Substitutions in a minibinder against TraW

The binder covered a largely helical surface of the conjugal transfer pilus assembly protein TraW, where hydrophobic patches lay among charged side chains. The starting design was a three-helix minibinder of 66 residues. All structures and binding effects here came from computation, not measurement.

Target sequence: MKRGVLLALLAPFAIGAGTPLSPIRAGVDHGQMGQTWPVIEPDLLAVIKTRLDAAQASGKLDALNRQFADKVKQRVMQPVPVAGIAAATEVRSWEFDPAIVVENDVRDHRGNLIAVAGQRVNPLALSGLSKKLVFINGNDSAELAWAMQRGGEEAAKIIFVDGSPFTQMQTHRRRFYFDQDGRLTTHFGIRHTPAVVERKGDLLLVTEHVIRRKGQPT

Starting binder: SDEELIKAIETALEQALKGEPGAEDFLRAVADVAKEEAPDSPEVQKAADEAKEEFWKREGPFEIYQ

Computed backbone of the complex, before any changes:
Amino acid sequence: MKRGVLLALLAPFAIGAGTPLSPIRAGVDHGQMGQTWPVIEPDLLAVIKTRLDAAQASGKLDALNRQFADKVKQRVMQPVPVAGIAAATEVRSWEFDPAIVVENDVRDHRGNLIAVAGQRVNPLALSGLSKKLVFINGNDSAELAWAMQRGGEEAAKIIFVDGSPFTQMQTHRRRFYFDQDGRLTTHFGIRHTPAVVERKGDLLLVTEHVIRRKGQPT
Amino acid sequence: SDEELIKAIETALEQALKGEPGAEDFLRAVADVAKEEAPDSPEVQKAADEAKEEFWKREGPFEIYQ
Repeated sequence: MKRGVLLALLAPFAIGAGTPLSPIRAGVDHGQMGQTWPVIEPDLLAVIKTRLDAAQASGKLDALNRQFADKVKQRVMQPVPVAGIAAATEVRSWEFDPAIVVENDVRDHRGNLIAVAGQRVNPLALSGLSKKLVFINGNDSAELAWAMQRGGEEAAKIIFVDGSPFTQMQTHRRRFYFDQDGRLTTHFGIRHTPAVVERKGDLLLVTEHVIRRKGQPT
Repeated sequence: SDEELIKAIETALEQALKGEPGAEDFLRAVADVAKEEAPDSPEVQKAADEAKEEFWKREGPFEIYQ
């Protein structure tokens, strides 16, 4: 029971492999939290929550696996703060080469080979970056206000290193993201917030900004 | 059990590598919770860390620009 139920909890995520996923239908034109948020690709956290809730409603969990699933759901909904990030006290800026050496063959959605294992690939050449990436401490109201002034959802993707994207999304009616495990900030070498990543030709420009924090207590 | 936790991590990694919506965040959550459930298991700790690292190496540098 225990082992079979745990594996059954994970089975719903395998169903969508290689085919159109049903969560898309659930999110289409009905982001009805009283918002103007018609997200075709809903928040990944909301998709995970929906899948876990469906598994619980179906009665596939026992009490032990329910505790595990509840912890997983809570961790997804309330991310662990990224360690080692502080408010910037000086402006730093550098160019970042996003090119990587791929470890596996890269194919498009039709199976066409784009790159072979061992080949150096610039991801910007494949998808392009049309938005700024803006990294902030979401618990810092000055950083949040500053980040929102960088543009709307079409111009800036706001990524938290601390705080709750869901809480701020409800308040500000705008999508926020989280740098889980500090993967993005580590990748770009970001150590301070707010920080902006933006396209500069075939490279990226990374800038850590100093902002004014009126009335900031100790 | 440790074996069950490792199977959960491996399943979550397979889902994430297939590009299923939400699978990356699910993988990270499963790996982290599994480590908390088995803090004294070197096997669980290793499986969780390796799964997250494998996902990043394969998909992470491409996904961030989407």

Each variant was compared with the parent, the best design up to that point. Target residues are marked as such, and all others belong to the binder.

1. Binding was evaluated for D25E, which was predicted neither to help nor to hurt. In helix 2, D25 had only grazed target L44, V76 and Q180. The longer glutamate rested against target F166 and formed a salt bridge with target R175, but these contacts brought no evident benefit, and D25 stayed.

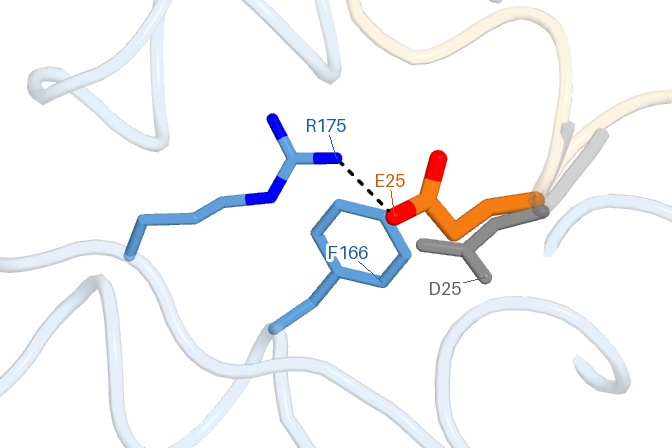
D25E near target F166 and R175, with the parent overlaid on the new pose, the old side chain gray, the new one orange and target residues blue. Only one of the repeated predictions is pictured each time, with dashes for its possible hydrogen bonds; only those that persist from model to model count as bonds in the text.

2. For A34W, the computed verdict was strongly detrimental. A34 in helix 2 had just brushed target F68, and with tryptophan the binder could not be placed reliably. There was probably too little room for the large ring.

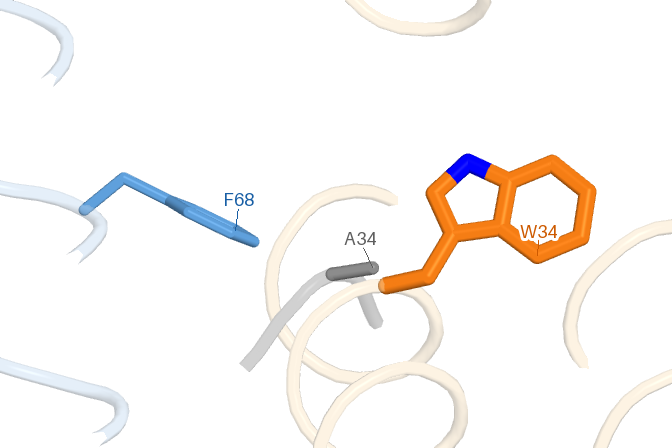
A34W beside target F68, with the variant overlaid on the parent's pose.

3. The binder was modified through V33F and K52Q, and its predicted affinity fell sharply. V33 in helix 2 had nestled among target F68, K71 and V72, while K52 in helix 3 paired with target D181. No dependable binding mode emerged. Crowding by phenylalanine, loss of the salt bridge, or both could have been responsible.

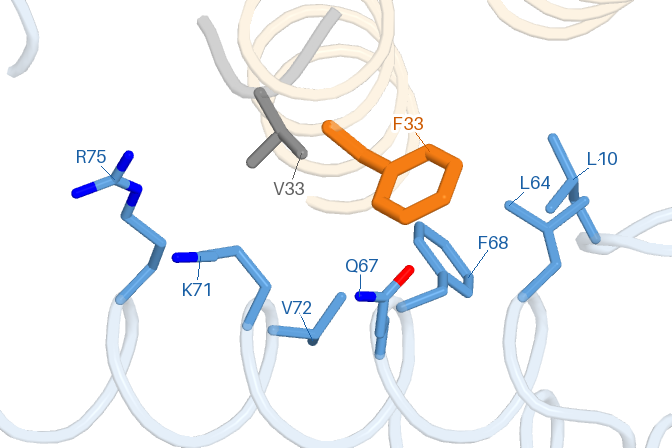
V33F among target F68, K71, V72 and R75.

4. The A8M, E37N variant was expected to bind about as well as the parent. In helix 1, position 8 exchanged target L6 and L10 for target F68 as the binder shifted. In helix 2, the neutral N37 gave up a salt bridge to target K71 and most of its contact with target F68. The effects may have cancelled, and neither substitution was kept.

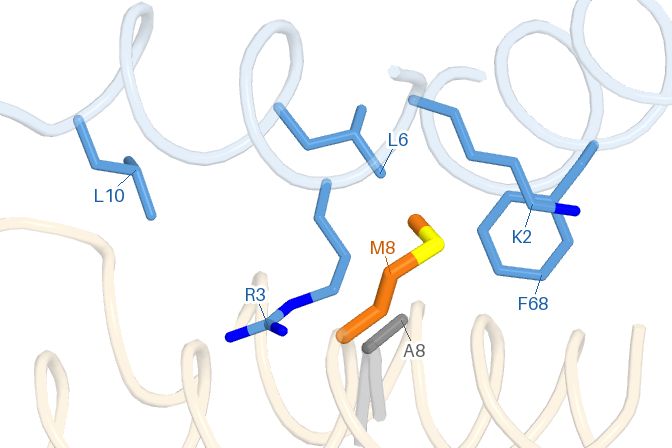
A8M near target L6, L10 and F68.

5. Binding was evaluated for F26I with F62K, which helped in the prediction. In helix 2, the smaller I26 retained target F13 and I48 but released target L10 and V72. In helix 3, F62 had lain on a hydrophobic patch including target I100, V102 and V106, whereas K62 found no lasting partner. The binder moved, bringing D25 against target F166 and giving E63 and Q66 backbone hydrogen bonds to target K157 and S130, respectively. This repositioning may have outweighed the lost packing, which extended to K57, P61 and Y65. The variant became the parent.

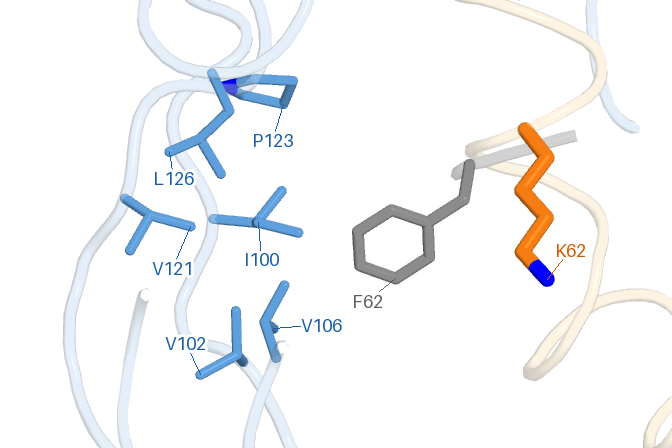
F62K with target I100, V102, V106, P123 and L126.

6. The verdict on D32F with Y65A was a large predicted loss of binding. D32 in helix 2 had sat near the like-charged target D181. Y65 in helix 3 had lain against target P123, L124 and L129, its backbone hydrogen-bonded to that of target S130. The variant gave no trustworthy pose. Removing the tyrosine ring was a plausible cause, though the added bulk at 32 could not be excluded.

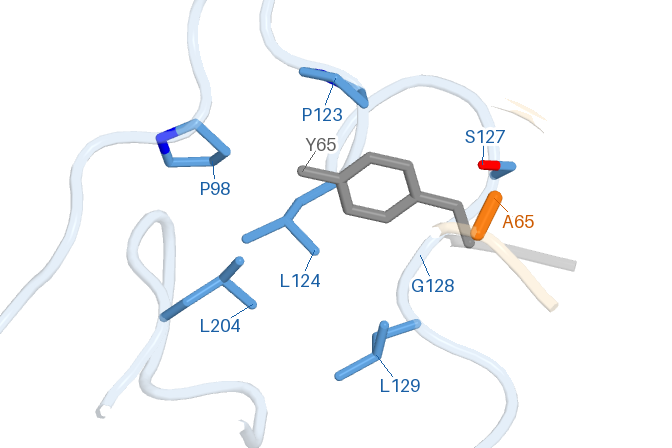
Y65A near target P123, L124 and L129, with the variant overlaid on the parent's pose.

7. With V33I and E63L, the binder's modelled affinity rose. I33 met the same target residues as valine (F68, K71, V72 and R75) with one more carbon. L63 in helix 3 kept the backbone hydrogen bond to target K157 and added packing against target Y177 and L184, while a shift brought E24 and D25 to target Q180. Better hydrophobic fit at either site could explain the gain, and both substitutions were carried forward.

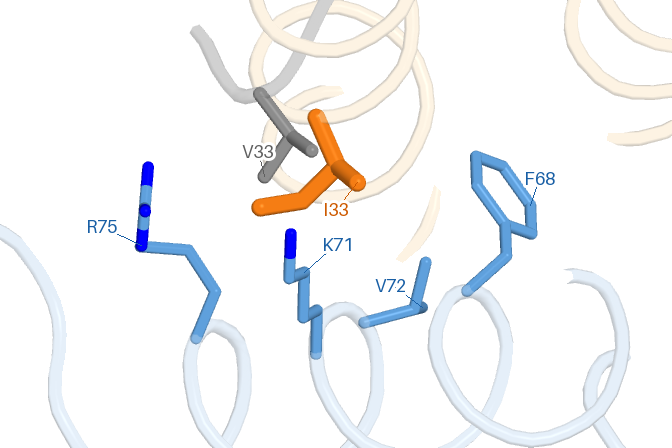
V33I among target F68, K71, V72 and R75.

8. The G22D, K57W variant was expected to bind worse. Loop residue G22 had skimmed target I40 and F166, and aspartate leaned on the latter. K57 in helix 3 had lacked a steady partner, while tryptophan reached target V5 in a shifted pose. The added contacts did not explain the decline, though the loop may have needed glycine's flexibility.

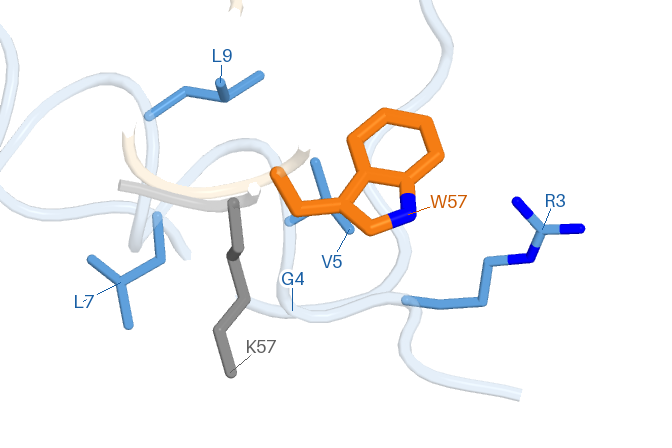
K57W near target V5, L7 and L9.

9. Binding was evaluated for L5Y with E24Q, which made little predicted difference. Y5 in helix 1 lay against target F68 as leucine had, and a shift brought A8 and V30 there too. Q24 in helix 2 lost the glutamate's contact with target Q180, suggesting that this contact was replaceable. The parent stood.

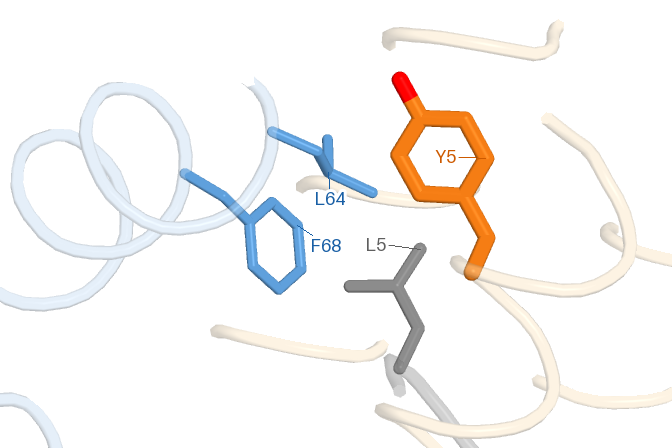
L5Y beside target L64 and F68.

10. For I33S with A34L, the computed verdict was severely detrimental. S33 retained target F68 and hydrogen-bonded to target R75, but no longer packed against target K71 or V72. L34 pressed on target M1, L6 and F68, where alanine had hardly made contact. A small polar residue probably underfilled the site at 33, and bulk at 34 may have displaced the helix, consistent with A34W.

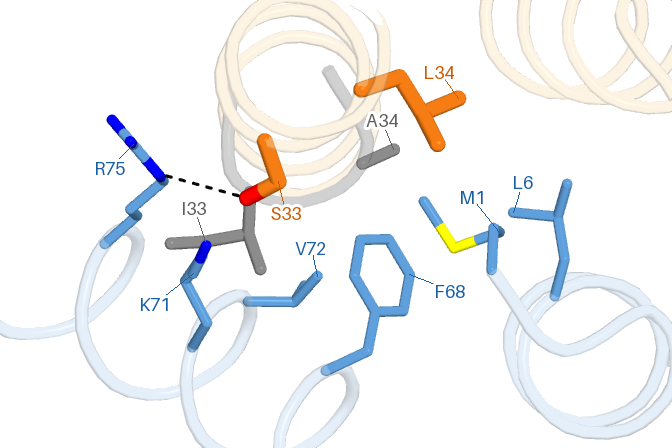
I33S and A34L with target M1, L6, F68, K71, V72 and R75.

11. The binder was modified through T11F and D25I, and its predicted affinity held steady. In helix 1, F11 reached target L7, L10 and A11, where threonine had no regular partner. I25 traded a hydrogen bond to target Q180 for broader packing on target V76, P165, F166 and F178. The binder shifted and K52 lost its salt bridge to target D181, so polar losses may have offset nonpolar gains. Neither substitution was retained.

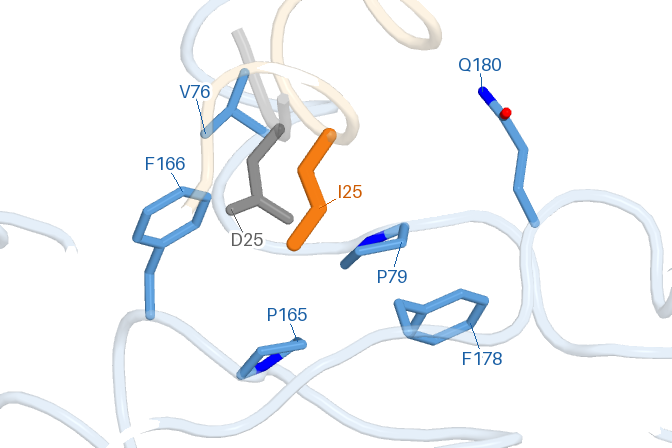
D25I among target V76, P165, F166, F178 and Q180.

12. The A29M variant was expected to bind far worse. A29 in helix 2 had sat directly against target V72 and R75, and methionine left the binder without a credible placement. The helix apparently approached too closely here to accommodate a long side chain.

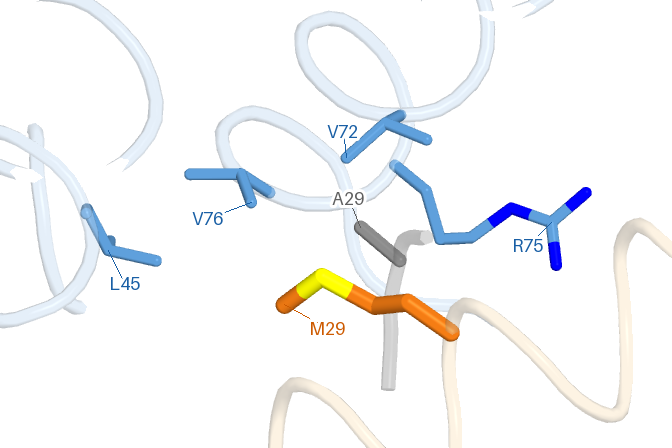
A29M near target V72, R75 and V76.

13. Binding was evaluated for E36G with Q66M, which was predicted to hurt greatly. G36 lost the salt bridge to target R75, and glycine may also have loosened helix 2. At the C-terminus, M66 lost the backbone hydrogen bond to target S130 and only brushed target R175. The binder moved, and R28 also lost its hydrogen bond to target Q180. The two substitutions' effects could not be separated.

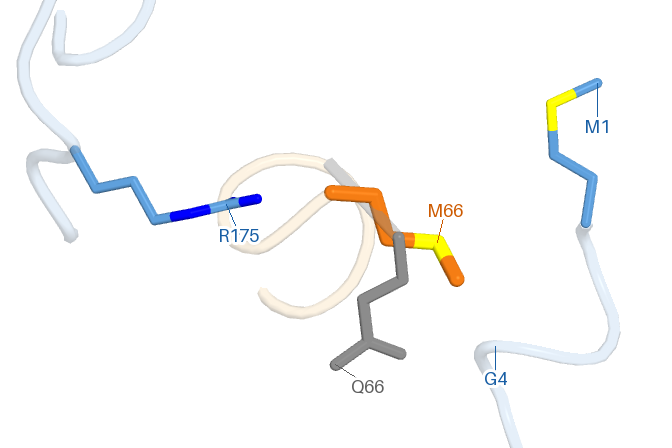
Q66M near target M1, G4 and R175, with the parent overlaid on the new pose.

14. The modelled verdict on I64M with Q66L was detrimental. M64 in helix 3 kept target L184 and F188 and added target H187. L66 lost the backbone hydrogen bond to target S130, and helix 2 lost several contacts with target Q180. Both nonpolar replacements of Q66 had thus coincided with loss of the same bond, hinting that glutamine helped position the tail.

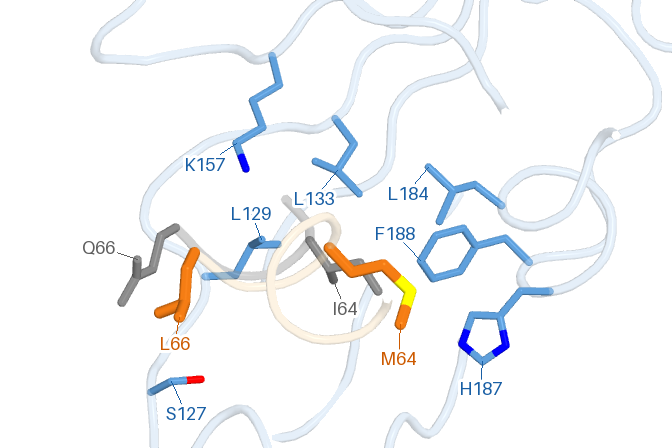
I64M and Q66L with target S127, K157, L184, H187 and F188.

15. With D32L and E37D, predicted affinity fell. L32 removed the like-charge pairing with target D181 and rested on target R75, which I33 ceased to contact. The shorter D37 kept the salt bridge to target K71 but no longer reached target F68. Since position 37 had lost contacts without net cost in variant 4, disturbed packing around I33 seemed the likelier explanation.

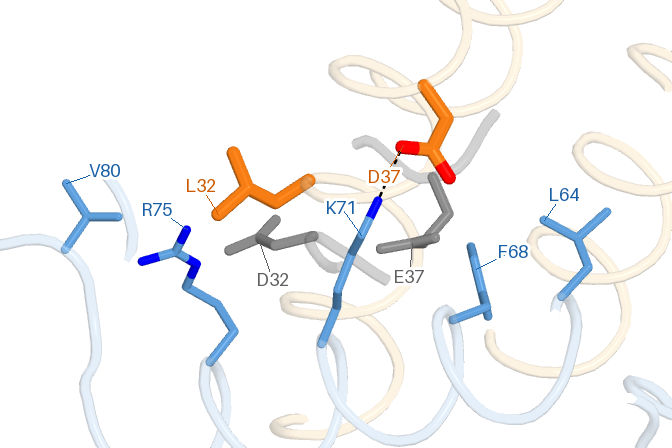
E37D and D32L with target F68, K71 and R75.

16. The D32N, K57L variant was expected to bind less well than the parent. N32 replaced the apparent repulsion with a hydrogen bond to target D181, while position 57 went from no steady partner to grazing target S22. E20 and I26 gained contact with target R51 as E24 and R28 lost interactions with target Q180. The favorable-looking local chemistry did not account for the result.

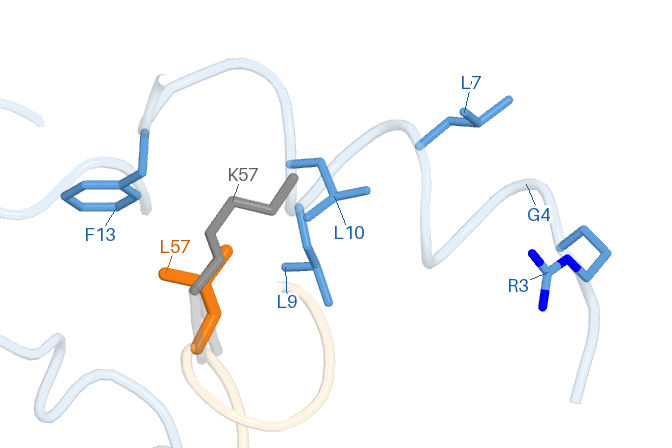
K57L near target L7, L9, L10 and F13.

17. Binding was evaluated for R28F, which was predicted to help. In helix 2, R28 had touched target P79 and hydrogen-bonded to target Q180 and the backbone of target R75. F28 instead lay against target Q180 and D181. As the binder shifted, A8 gained target F68 and L63 released target Y177 and L184. The flat ring may have fitted this surface better than a flexible, charged arginine, and it was kept.

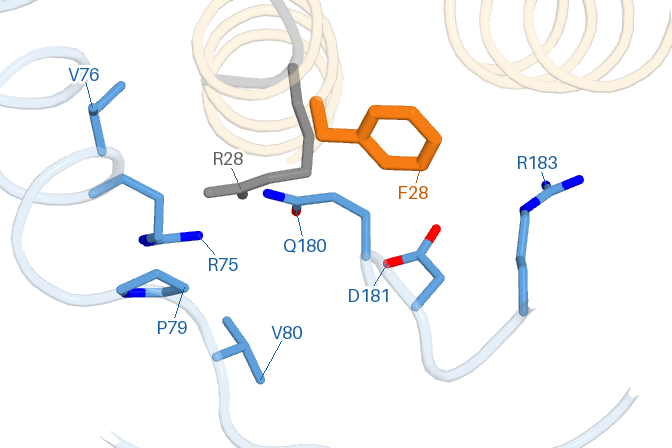
R28F near target R75, P79, Q180 and D181.

The best design carried F26I, R28F, V33I, F62K and E63L. It had a confidently modelled interface and was predicted to bind far better than the start.

Final binder: SDEELIKAIETALEQALKGEPGAEDILFAVADIAKEEAPDSPEVQKAADEAKEEFWKREGPKLIYQ

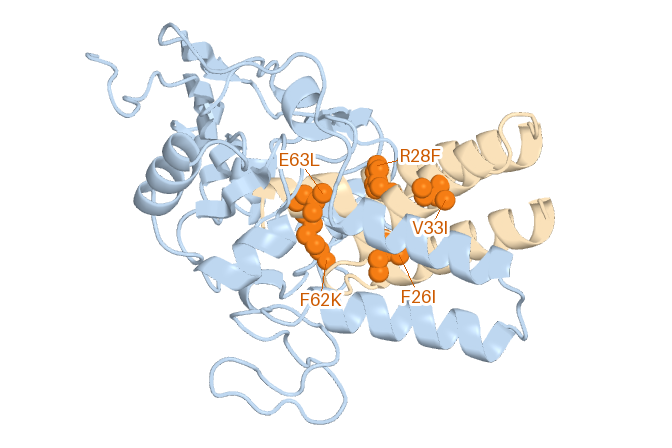
The whole final complex, with the target pale blue, the binder pale orange and side chains that differ from the start as orange spheres.

The predictions favored a binder with helix 2 seated closely against target F68, K71, V72 and R75. That meant small residues at 29 and 34, a branched aliphatic residue at 33, and glutamates at 36 and 37 facing target R75 and K71, with 37 apparently less critical. Phenylalanine at 28 was the only gain traced to a single substitution; I26 with K62, and I33 with L63, were favored as pairs.

In helix 3 and the tail, the favored design paired K52 and E53 with target D181 and R183, set hydrophobic W56 and I64 on target L184, laid Y65 on target P123, L124 and L129, and kept a polar Q66. The predictions argued against bulk at 29 or 34 and, on evidence from paired substitutions only, against serine or phenylalanine at 33 and replacement of G22, D32, E36, K57, Y65 or Q66. Extra hydrophobic contact alone did not reliably improve predicted binding.